The target was a bacterial RelE/StbE family addiction module toxin: MAWSIEFTPRAAKSFRKLDKPVQKQISKFLREVAELDDPRVRGKGLVADKSGLWRWRVGDYRVIVSILDEAVVVNVIDVGHRRNIYL

The starting binder was an antibody Fv: VH: QVQLVQSGAEVKETGESLNISCKVSGNYYGVLDISWVRQMPGNGLEWMGRIRDFLDEINYRPSFQGHVTISADKSTSTAYLQWRSLKASDTAMYYCARKMFRFSLSKNKYRITVIWGQGTMVTVSS VL: EIVMTQSPLTLPVTPGAPASISCRSSQSLLHGKRNNLLDWYLQKPGQSPQLLIYLASRRASGVPDRFSGSGSGTDFTLKISRVEAEDVGVYYCMQSLSGYDFGQGTRLEIK

Predicted structure:
């Protein structure tokens, strides 16, 4: 698969705190996104800036990413329940 | 700094099992994403497989599928390469490697490098 | 599985002279419309490999600017503008589009 999936240290900590079924659900989603030519097709743009932050919805959970075309990297910035994500 | 520290050299006989390790040490908090690379004596580099533990994903080069097992222990940030029955042709240097990625949101800049373990020499005699 | 073919396999170079290494892939390494998933590594004698170039043309952190990469699709080149003694070792190209496949290596030697 072409896209690399990376986690910031904070996002990795948040991910580890999720229930195991939720971790599996998010992992499955990320593997599917990594196979796409453009991972943005599964998400919503949040704020207009050059880095392009994007939000994906996985059930009641949100995954905030930075998509770096120049590195072919999806960098997970934050993950959590929708009520705890304030972007 | 972050390092990949591999287990020590091994001298084994054909038919024996083996488990070698690759530990991420230093001030590192990211996900475990480790590749294993073989270098047979006098030969080039050969990717064997990759584990991305947070994604529950293990990918093997087809020629190694079924011959080795790649695994990880999240609690110790350690990846493993295992053989159930060594062959003489398994004599090689084995490296682990991890792509390191750093991104600054405020500057919209990133930095990529690859960290390699020091290698584990495995010698298998008949 | 993508076949990666390097030439030459051995490259003797006079110190200070330029050097050029070719890498060809059996399939295009272009991902999307702009990124060629081709890396270059150097393995110095007795050492682990180190990344020199990623995405065909981008220098990794700490790599001197005398190293440059170019190419697209199936044809790629690593150039060293002025070879130094510390550049001795084996150079590998590697594709990262579908799994990882290394070229067979080019041994750079000082003559």
């Amino acid at each position: 698969m072409a896209w690399s999936i990376e986690f910031t240290p904070r996002a990795a900590k948040s991910f580890r705190k999720l229930d195991k079924p939720v971790q599996k659900q998010i992992s499955k989603f990320l593997r599917e996104v990594a196979e796409l030519d453009d991972p943005r097709v599964r998400g919503k743009g949040l704020v207009a800036d050059k880095s392009g932050l994007w939000r994906w919805r996985v059930g009641d959970y949100r995954v905030i990413v930075s998509i770096l075309d120049e590195a072919v990297v999806v960098n997970v910035i934050d993950v959590g329940h929708r009520r705890n994500i304030y972007l | 700094q972050v390092q990949l520290v591999q287990s020590g050299a091994e001298v084994k006989e054909t038919g024996e099992s083996l488990n070698i390790s690759c530990k991420v040490s230093g001030n590192y908090y990211g996900v475990l994403d480790i590749s294993w690379v073989r270098q047979m004596p006098g030969n080039g580099l050969e990717w064997m497989g990759r584990i991305r533990d947070f994604l529950d994903e293990i990918n093997y080069r087809p020629s190694f599928q079924g011959h080795v097992t790649i695994s990880a222990d999240k609690s110790t940030s350690t990846a493993y390469l295992q053989w159930r029955s060594l062959k003489a042709s398994d004599t090689a240097m084995y490296y682990c490697a991890r792509k390191m990625f750093r991104f600054s949101l405020s500057k919209n800049k990133y930095r990529i490098t690859v960290i390699w373990g020091q290698g584990t020499m495995v010698t298998v005699s008949s | 599985e993508i076949v990666m073919t390097q030439s030459p396999l051995t490259l003797p170079v006079t110190p200070g002279a330029p050097a050029s290494i070719s890498c060809r892939s059996s399939q295009s390494l272009l991902h999307g419309k702009r990124n060629n998933l081709l890396d270059w590594y150097l393995q110095k004698p007795g050492q682990s490999p180190q990344l020199l170039i990623y995405l065909a043309s981008r220098r990794a952190s700490g790599v001197p600017d005398r190293f440059s990469g170019s190419g697209s699709g199936t044809d790629f080149t690593l150039k060293i503008s002025r070879v130094e003694a510390e550049d001795v070792g084996v150079y590998y190209c590697m594709q990262s589009l579908s799994g990882y496949d290394f070229g067979q290596g080019t041994r750079l030697e000082i003559k």

Binder residues carry the prefix H: (heavy chain) or L: (light chain), and target residues have none. Numbering is sequential along each chain shown. Nothing was measured in a laboratory: all structures and effects were computed.

The site spanned strands, helices and loops of the target. At the start, CDR-H1 and CDR-H2 met M1, F7, P9 and the helix bearing S27, L30 and R31. In CDR-H3, H:F101 covered strand residues E6, L68, V73 and N75. H:Y110 and the light chain held the loop around E70, and the light chain also reached A2 and W3. Each mutant was built on, and compared with, the best design so far, called the baseline.

## Mutant 1

The H:R52A and H:D56E variant was expected to bind far more weakly than the baseline. In CDR-H2, H:R52 had rested against M1, while H:D56 had grazed K24 and R31. The mutant could not be placed reliably on the target, so its contacts offered no explanation. Neither swap was kept.

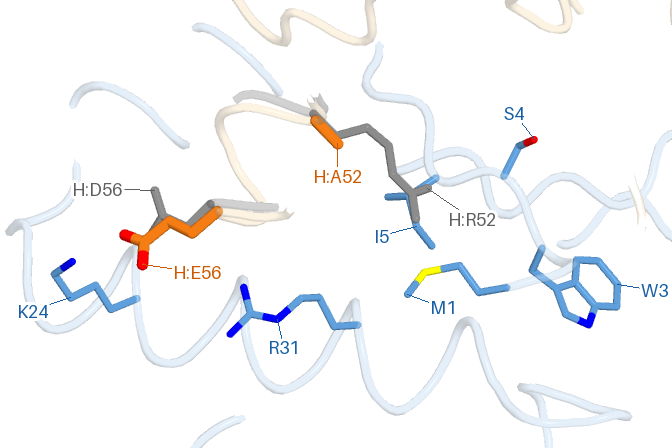
H:R52A and H:D56E laid onto the earlier pose near M1, K24 and R31, with old side chains gray, new ones orange and target residues blue. Here and below, any dashes link polar atoms that lie close in one sampled model; the text goes by what most predictions agree on, which may be fewer bonds.

## Mutant 2

The H:F103Y and H:N108H mutant looked like an improvement in the prediction. In CDR-H3, H:F103 had only brushed L68 and N75, whereas tyrosine settled against S66 and L68. A ring with a hydroxyl may suit this partly polar strand surface. Position H:108 made no stable contact either way, though its contribution was not isolated. Both swaps entered the baseline.

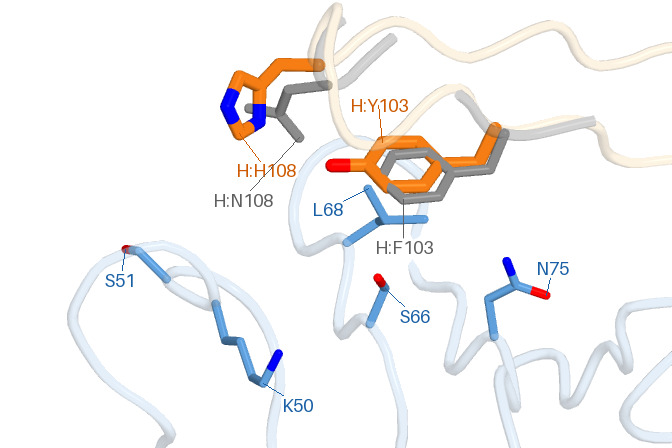
H:F103Y and H:N108H, shown with S66, L68 and N75.

## Mutant 3

Relative to the baseline, H:F54M with L:R58K was predicted to favor complex formation. In CDR-H2, H:F54 had lain against A12, F15 and R16. Methionine contacted F7, A12 and F15 and kept the backbone hydrogen bond to S27, so its flexible chain may fit this hydrophobic patch better. In CDR-L2, L:K58 grazed E70 as arginine had, and elsewhere L:H31 gained a hydrogen bond to W3. Neither swap could be credited alone, and both were carried forward.

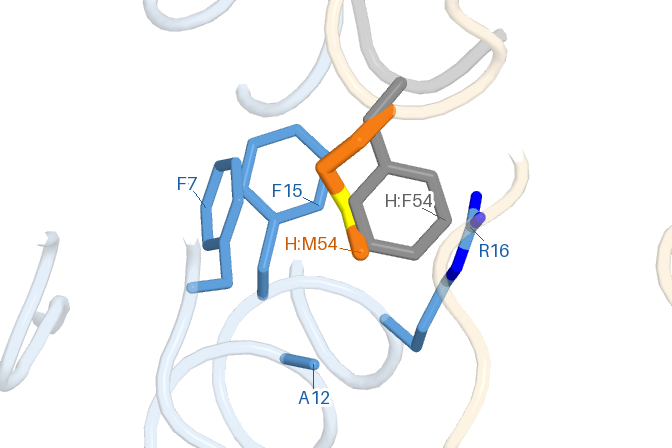
H:F54M, shown with F7, A12, F15 and R16.

## Mutant 4

For H:R111D with L:H31F, predicted binding was about unchanged. Position H:111 in CDR-H3 had no lasting contact before or after. In CDR-L1, phenylalanine gave up the hydrogen bond to W3 but lay against A2, W3, D37 and V72, while L:L55 lost V72. These gains and losses may have canceled out. The baseline stood.

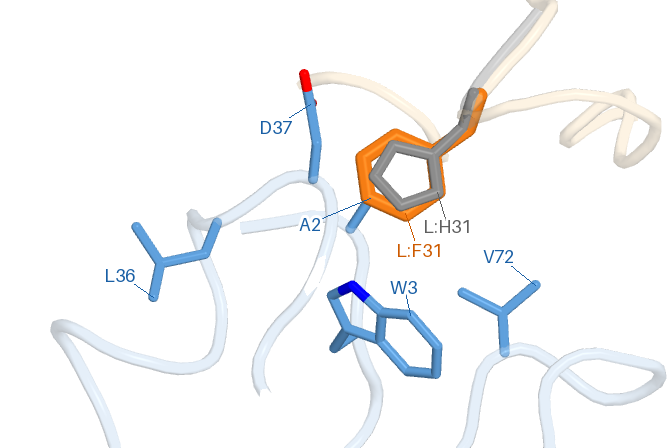
L:H31F, shown with A2, W3, D37 and V72.

## Mutant 5

The H:Y29D variant was expected to bind more strongly than the baseline. This CDR-H1 position touched P9 with either side chain, so the contacts did not explain the gain. One possibility is that a negative charge suits the neighboring helix, which carries K13 and R16. The swap joined the baseline.

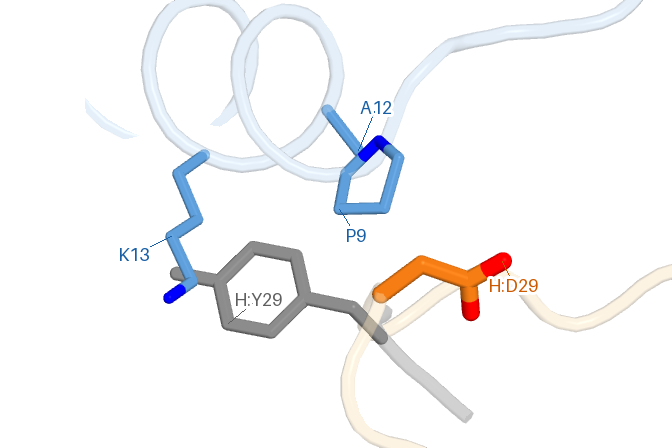
H:Y29D, shown with P9, A12 and K13.

## Mutant 6

As modelled, the H:M54Y and H:F101T mutant looked like a large step backward. H:Y54 kept F7 and hydrogen-bonded to the I5 backbone, but left A12 and F15. H:T101 formed hydrogen bonds to E6 and kept V73, but lost L68 and N75. The new polar contacts apparently could not make up for the packing lost at the two sites. Both swaps were discarded.

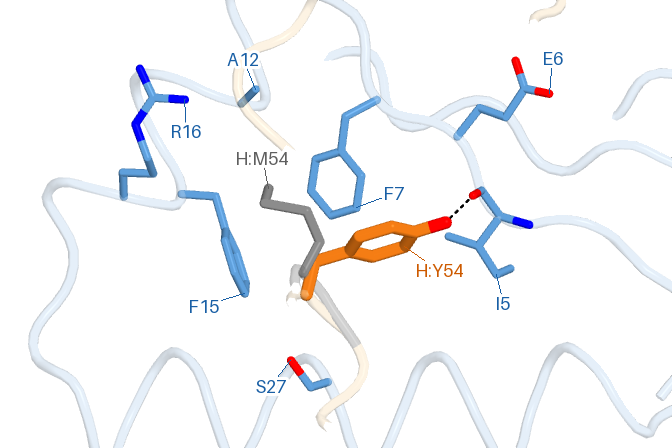
H:M54Y, shown with I5, F7, A12, F15 and S27.

## Mutant 7

Relative to the baseline, H:L32F was predicted to disfavor complex formation. The CDR-H1 leucine had lightly touched R16, whereas phenylalanine made no stable contact, and H:Y28 lost its hold on P9. The bulkier ring may have shifted the loop. The swap was not kept.

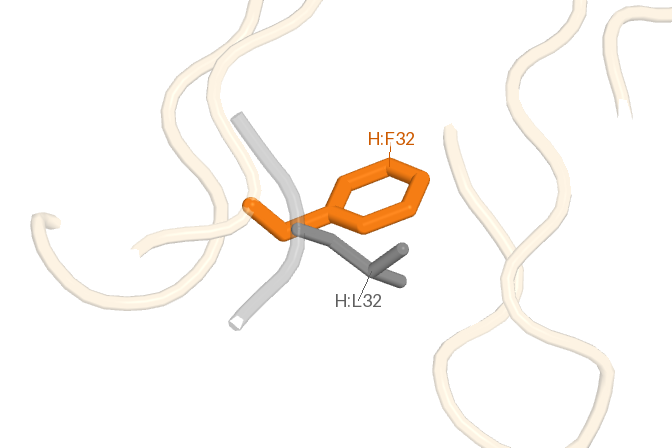
H:L32F, with no target residue close enough to be drawn.

## Mutant 8

For L:L55K, predicted binding was weakened. The CDR-L2 leucine had sat against A71. Lysine instead hydrogen-bonded to the E70 backbone, and L:L37 lost contact with A2. Despite the acidic residues nearby, nonpolar contact with A71 seemed the better match, and leucine was retained.

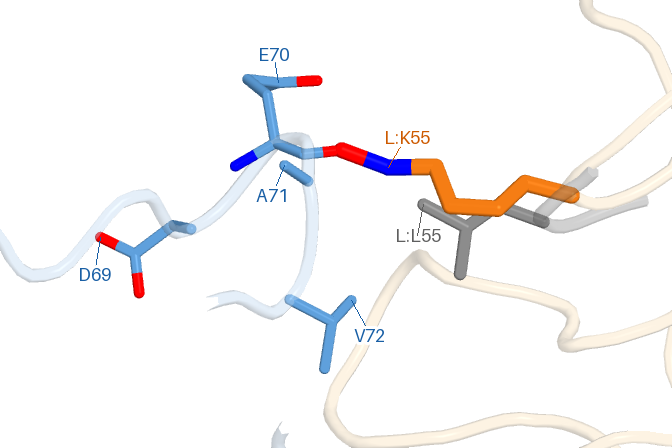
L:L55K, shown with D69, E70, A71 and V72.

## Mutant 9

The H:F101T and H:Y103F variant was expected to bind more weakly than the baseline. Threonine again kept E6 and V73 but lost L68 and N75, while H:F103 still reached L68. A salt bridge appeared between L:R34 and D69. Reduced coverage of the strands was a plausible cause, although removing the H:Y103 hydroxyl may also have mattered. Neither swap was kept.

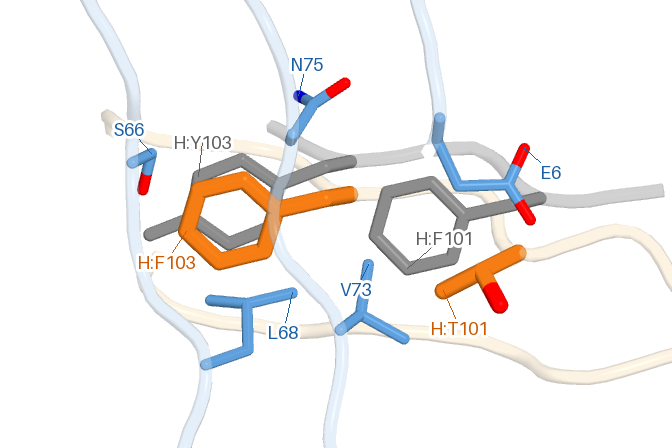
H:F101T and H:Y103F, shown with E6, S66, L68, V73 and N75.

## Mutant 10

The H:R52E and H:L55D mutant looked like a major setback in the prediction. In CDR-H2, H:R52 had grazed M1, and H:L55 had nestled against I5 and L30 with a backbone hydrogen bond to R31. No dependable pose emerged for the mutant. Placing a carboxylate against hydrophobic residues was probably costly, but both mutants that replaced H:R52 lacked a reliable pose, so that swap was also suspect. The baseline stood.

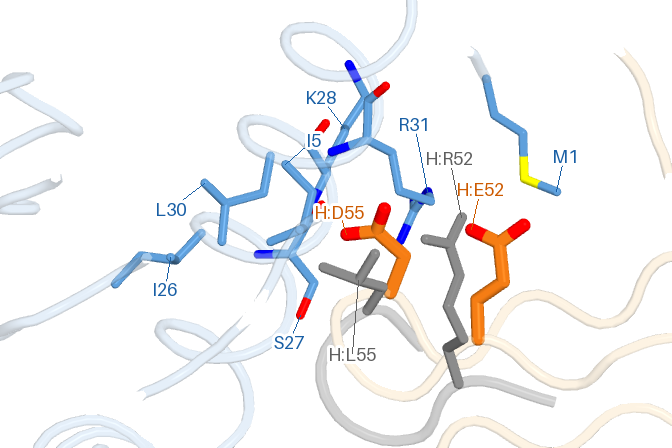
H:R52E and H:L55D laid onto the earlier pose near M1, I5, L30 and R31.

## Mutant 11

Relative to the baseline, H:Y28R was predicted to leave complex formation essentially unaffected. The CDR-H1 tyrosine had leaned on P9, while arginine found no steady partner. That contact therefore appeared dispensable, and its loss alone probably did not explain the H:L32F result. The swap was not adopted.

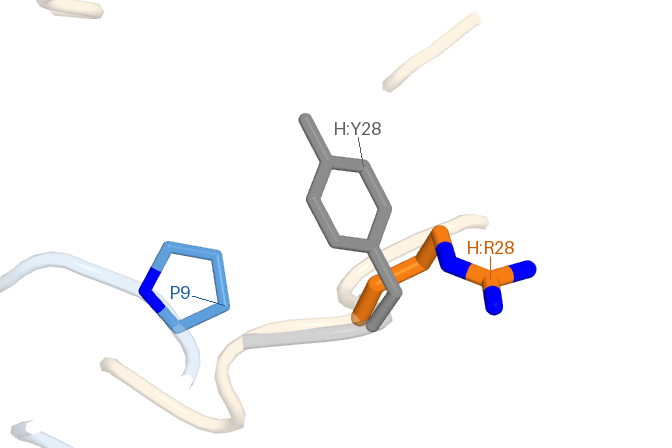
H:Y28R, shown with P9.

## Mutant 12

For H:F101W with L:L55T, computed binding was greatly weakened. Tryptophan kept E6, V73 and N75 but lost L68. Threonine left A71 and only skimmed E70 and V72, while H:Y110 lost both its hydrogen bond and its packing with E70. The pair seemed to loosen the grip on the strands and the adjoining loop together, and it was discarded.

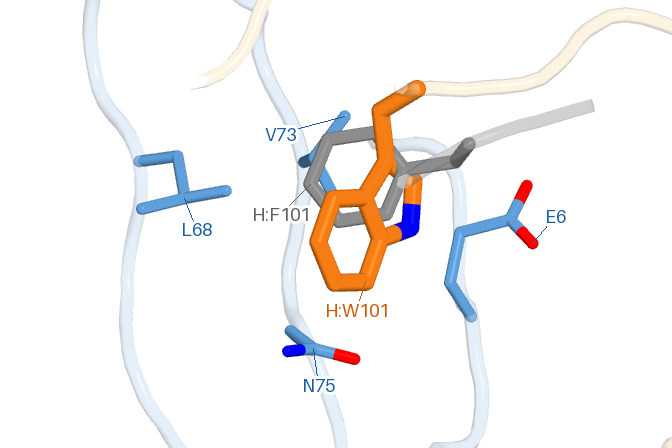
H:F101W, shown with E6, L68, V73 and N75.

## Mutant 13

The L:L55F and L:Y100D variant was expected to bind less well than the baseline. Phenylalanine preserved the A71 contact, and position L:100 in CDR-L3 had no stable contact in either form. However, the packing and backbone hydrogen bond at E70 passed from H:Y110 to L:N35, and L:H31 moved from A2 to M1. Either swap could have caused this rearrangement, and neither was kept.

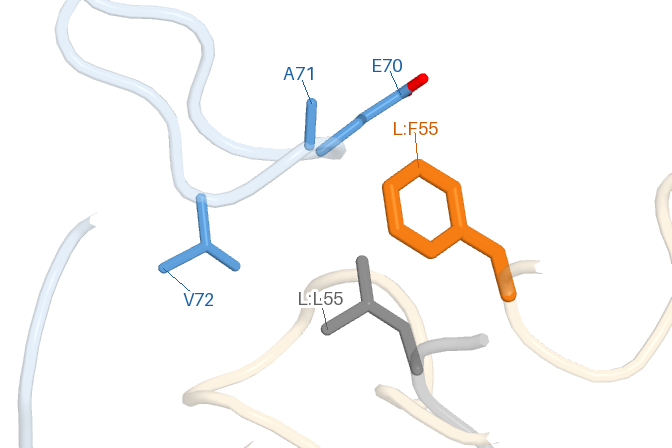
L:L55F, shown with E70, A71 and V72.

## Mutant 14

As modelled, the H:Y110F and L:L55F mutant looked like a step backward. H:F110 still lay against E70 and A71 but, lacking a hydroxyl, made no hydrogen bond to the E70 backbone. L:F55 kept A71, while H:F101 traded N75 for A71 and L:L37 lost A2. The missing bond may have contributed, but so may L:L55F, which the previous mutant shared. The baseline stood.

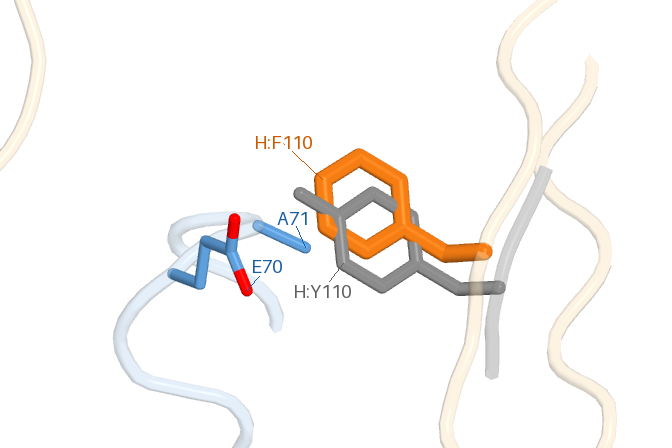
H:Y110F, shown with E70 and A71.

## Mutant 15

Relative to the baseline, H:K99E with H:F101T was predicted to strongly disfavor complex formation. In CDR-H3, glutamate grazed S4 and E6 as lysine had, but brought a negative charge near E6. Threonine hydrogen-bonded to E6 and once more lost L68 and N75. Repulsion may have compounded the lost packing. Both swaps were dropped.

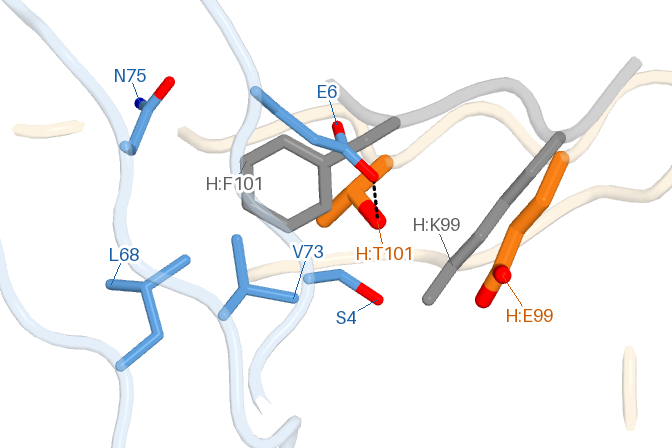
H:K99E and H:F101T, shown with S4, E6, L68, V73 and N75.

## Mutant 16

For H:K99R, predicted binding was roughly unchanged. Arginine lost the faint contacts with S4 and E6 but preserved the positive charge. H:Y110 also lost its hydrogen bond to the E70 backbone, suggesting that this bond was not essential by itself. Lysine was retained.

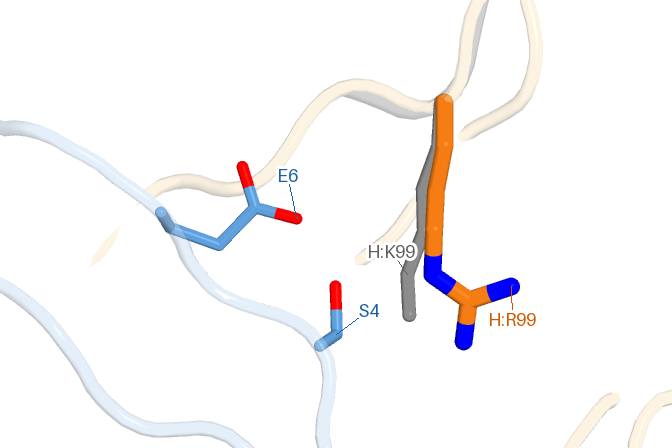
H:K99R, shown with S4 and E6.

## Mutant 17

The H:K99L variant was expected to bind more weakly than the baseline. Leucine still brushed E6, though not S4, so the contacts changed little. Together with the arginine and glutamate variants, this suggested that positive charge near E6 mattered more than direct contact. The swap was not kept.

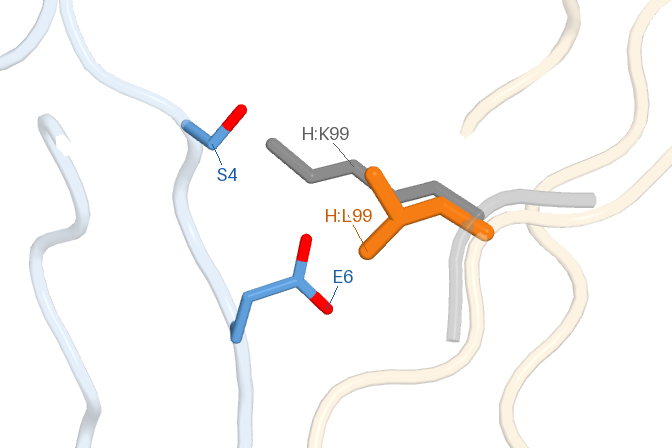
H:K99L, shown with S4 and E6.

## Mutant 18

The H:G30Y and H:L105N mutant looked like a setback in the prediction. In CDR-H1, tyrosine kept glycine's backbone hydrogen bond to R16, contacted P9, A12 and K13, and hydrogen-bonded to K13. However, H:Y28 and H:D29 both lost P9, and in CDR-H3 asparagine gave up leucine's hydrophobic contact with L53. These losses may have outweighed the additions. Neither swap was kept.

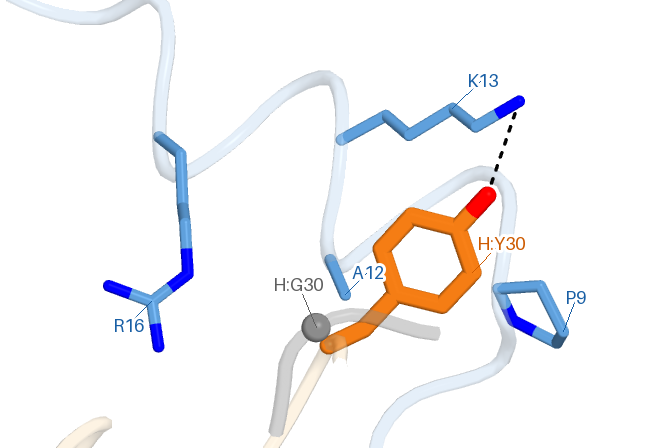
H:G30Y, shown with P9, A12, K13 and R16.

## Final design

The best design overall was: VH: QVQLVQSGAEVKETGESLNISCKVSGNYDGVLDISWVRQMPGNGLEWMGRIRDMLDEINYRPSFQGHVTISADKSTSTAYLQWRSLKASDTAMYYCARKMFRYSLSKHKYRITVIWGQGTMVTVSS VL: EIVMTQSPLTLPVTPGAPASISCRSSQSLLHGKRNNLLDWYLQKPGQSPQLLIYLASKRASGVPDRFSGSGSGTDFTLKISRVEAEDVGVYYCMQSLSGYDFGQGTRLEIK

It carried H:Y29D, H:F54M, H:F103Y, H:N108H and L:R58K. It was predicted to bind far better than the starting Fv, and its interface was modelled with confidence.

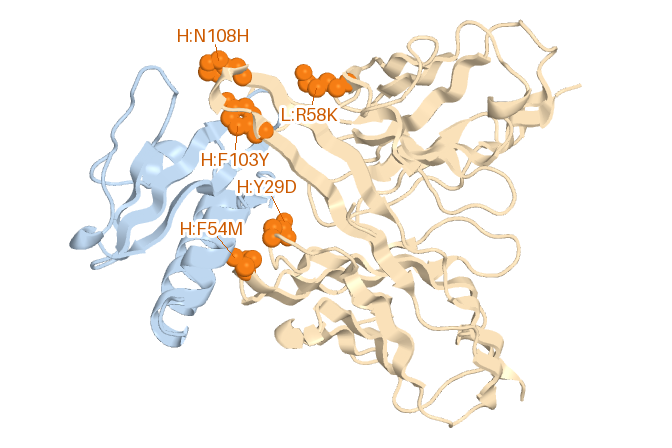
The final complex, with the target pale blue, the binder pale orange and side chains that differ from the start as orange spheres.

## What the predictions favored

The predictions favored well-fitted hydrophobic side chains at several patches. On the strands, these were phenylalanine at H:101 across E6, L68, V73 and N75, and tyrosine at H:103 beside L68. Toward the helices, they were methionine at H:54 against F7, A12 and F15, and leucine at H:55 against I5 and L30. In the loops, L:L55 and H:Y110 met A71, and H:L105 met L53. Most of these preferences were inferred from paired swaps, so individual contributions remained uncertain.

Around these patches, complementary charge appeared useful: aspartate at H:29 near the basic helix, and lysine or arginine at H:99 near E6. The final model also held salt bridges from H:D53 to R16 and from H:D56 to K24.

The predictions argued against lysine at L:55, leucine at H:99 and phenylalanine at H:32. They also disfavored pairs that replaced H:R52, put threonine or tryptophan at H:101, or resized L:L55. Variants that gained a hydrogen bond while giving up hydrophobic packing repeatedly had weaker predicted binding.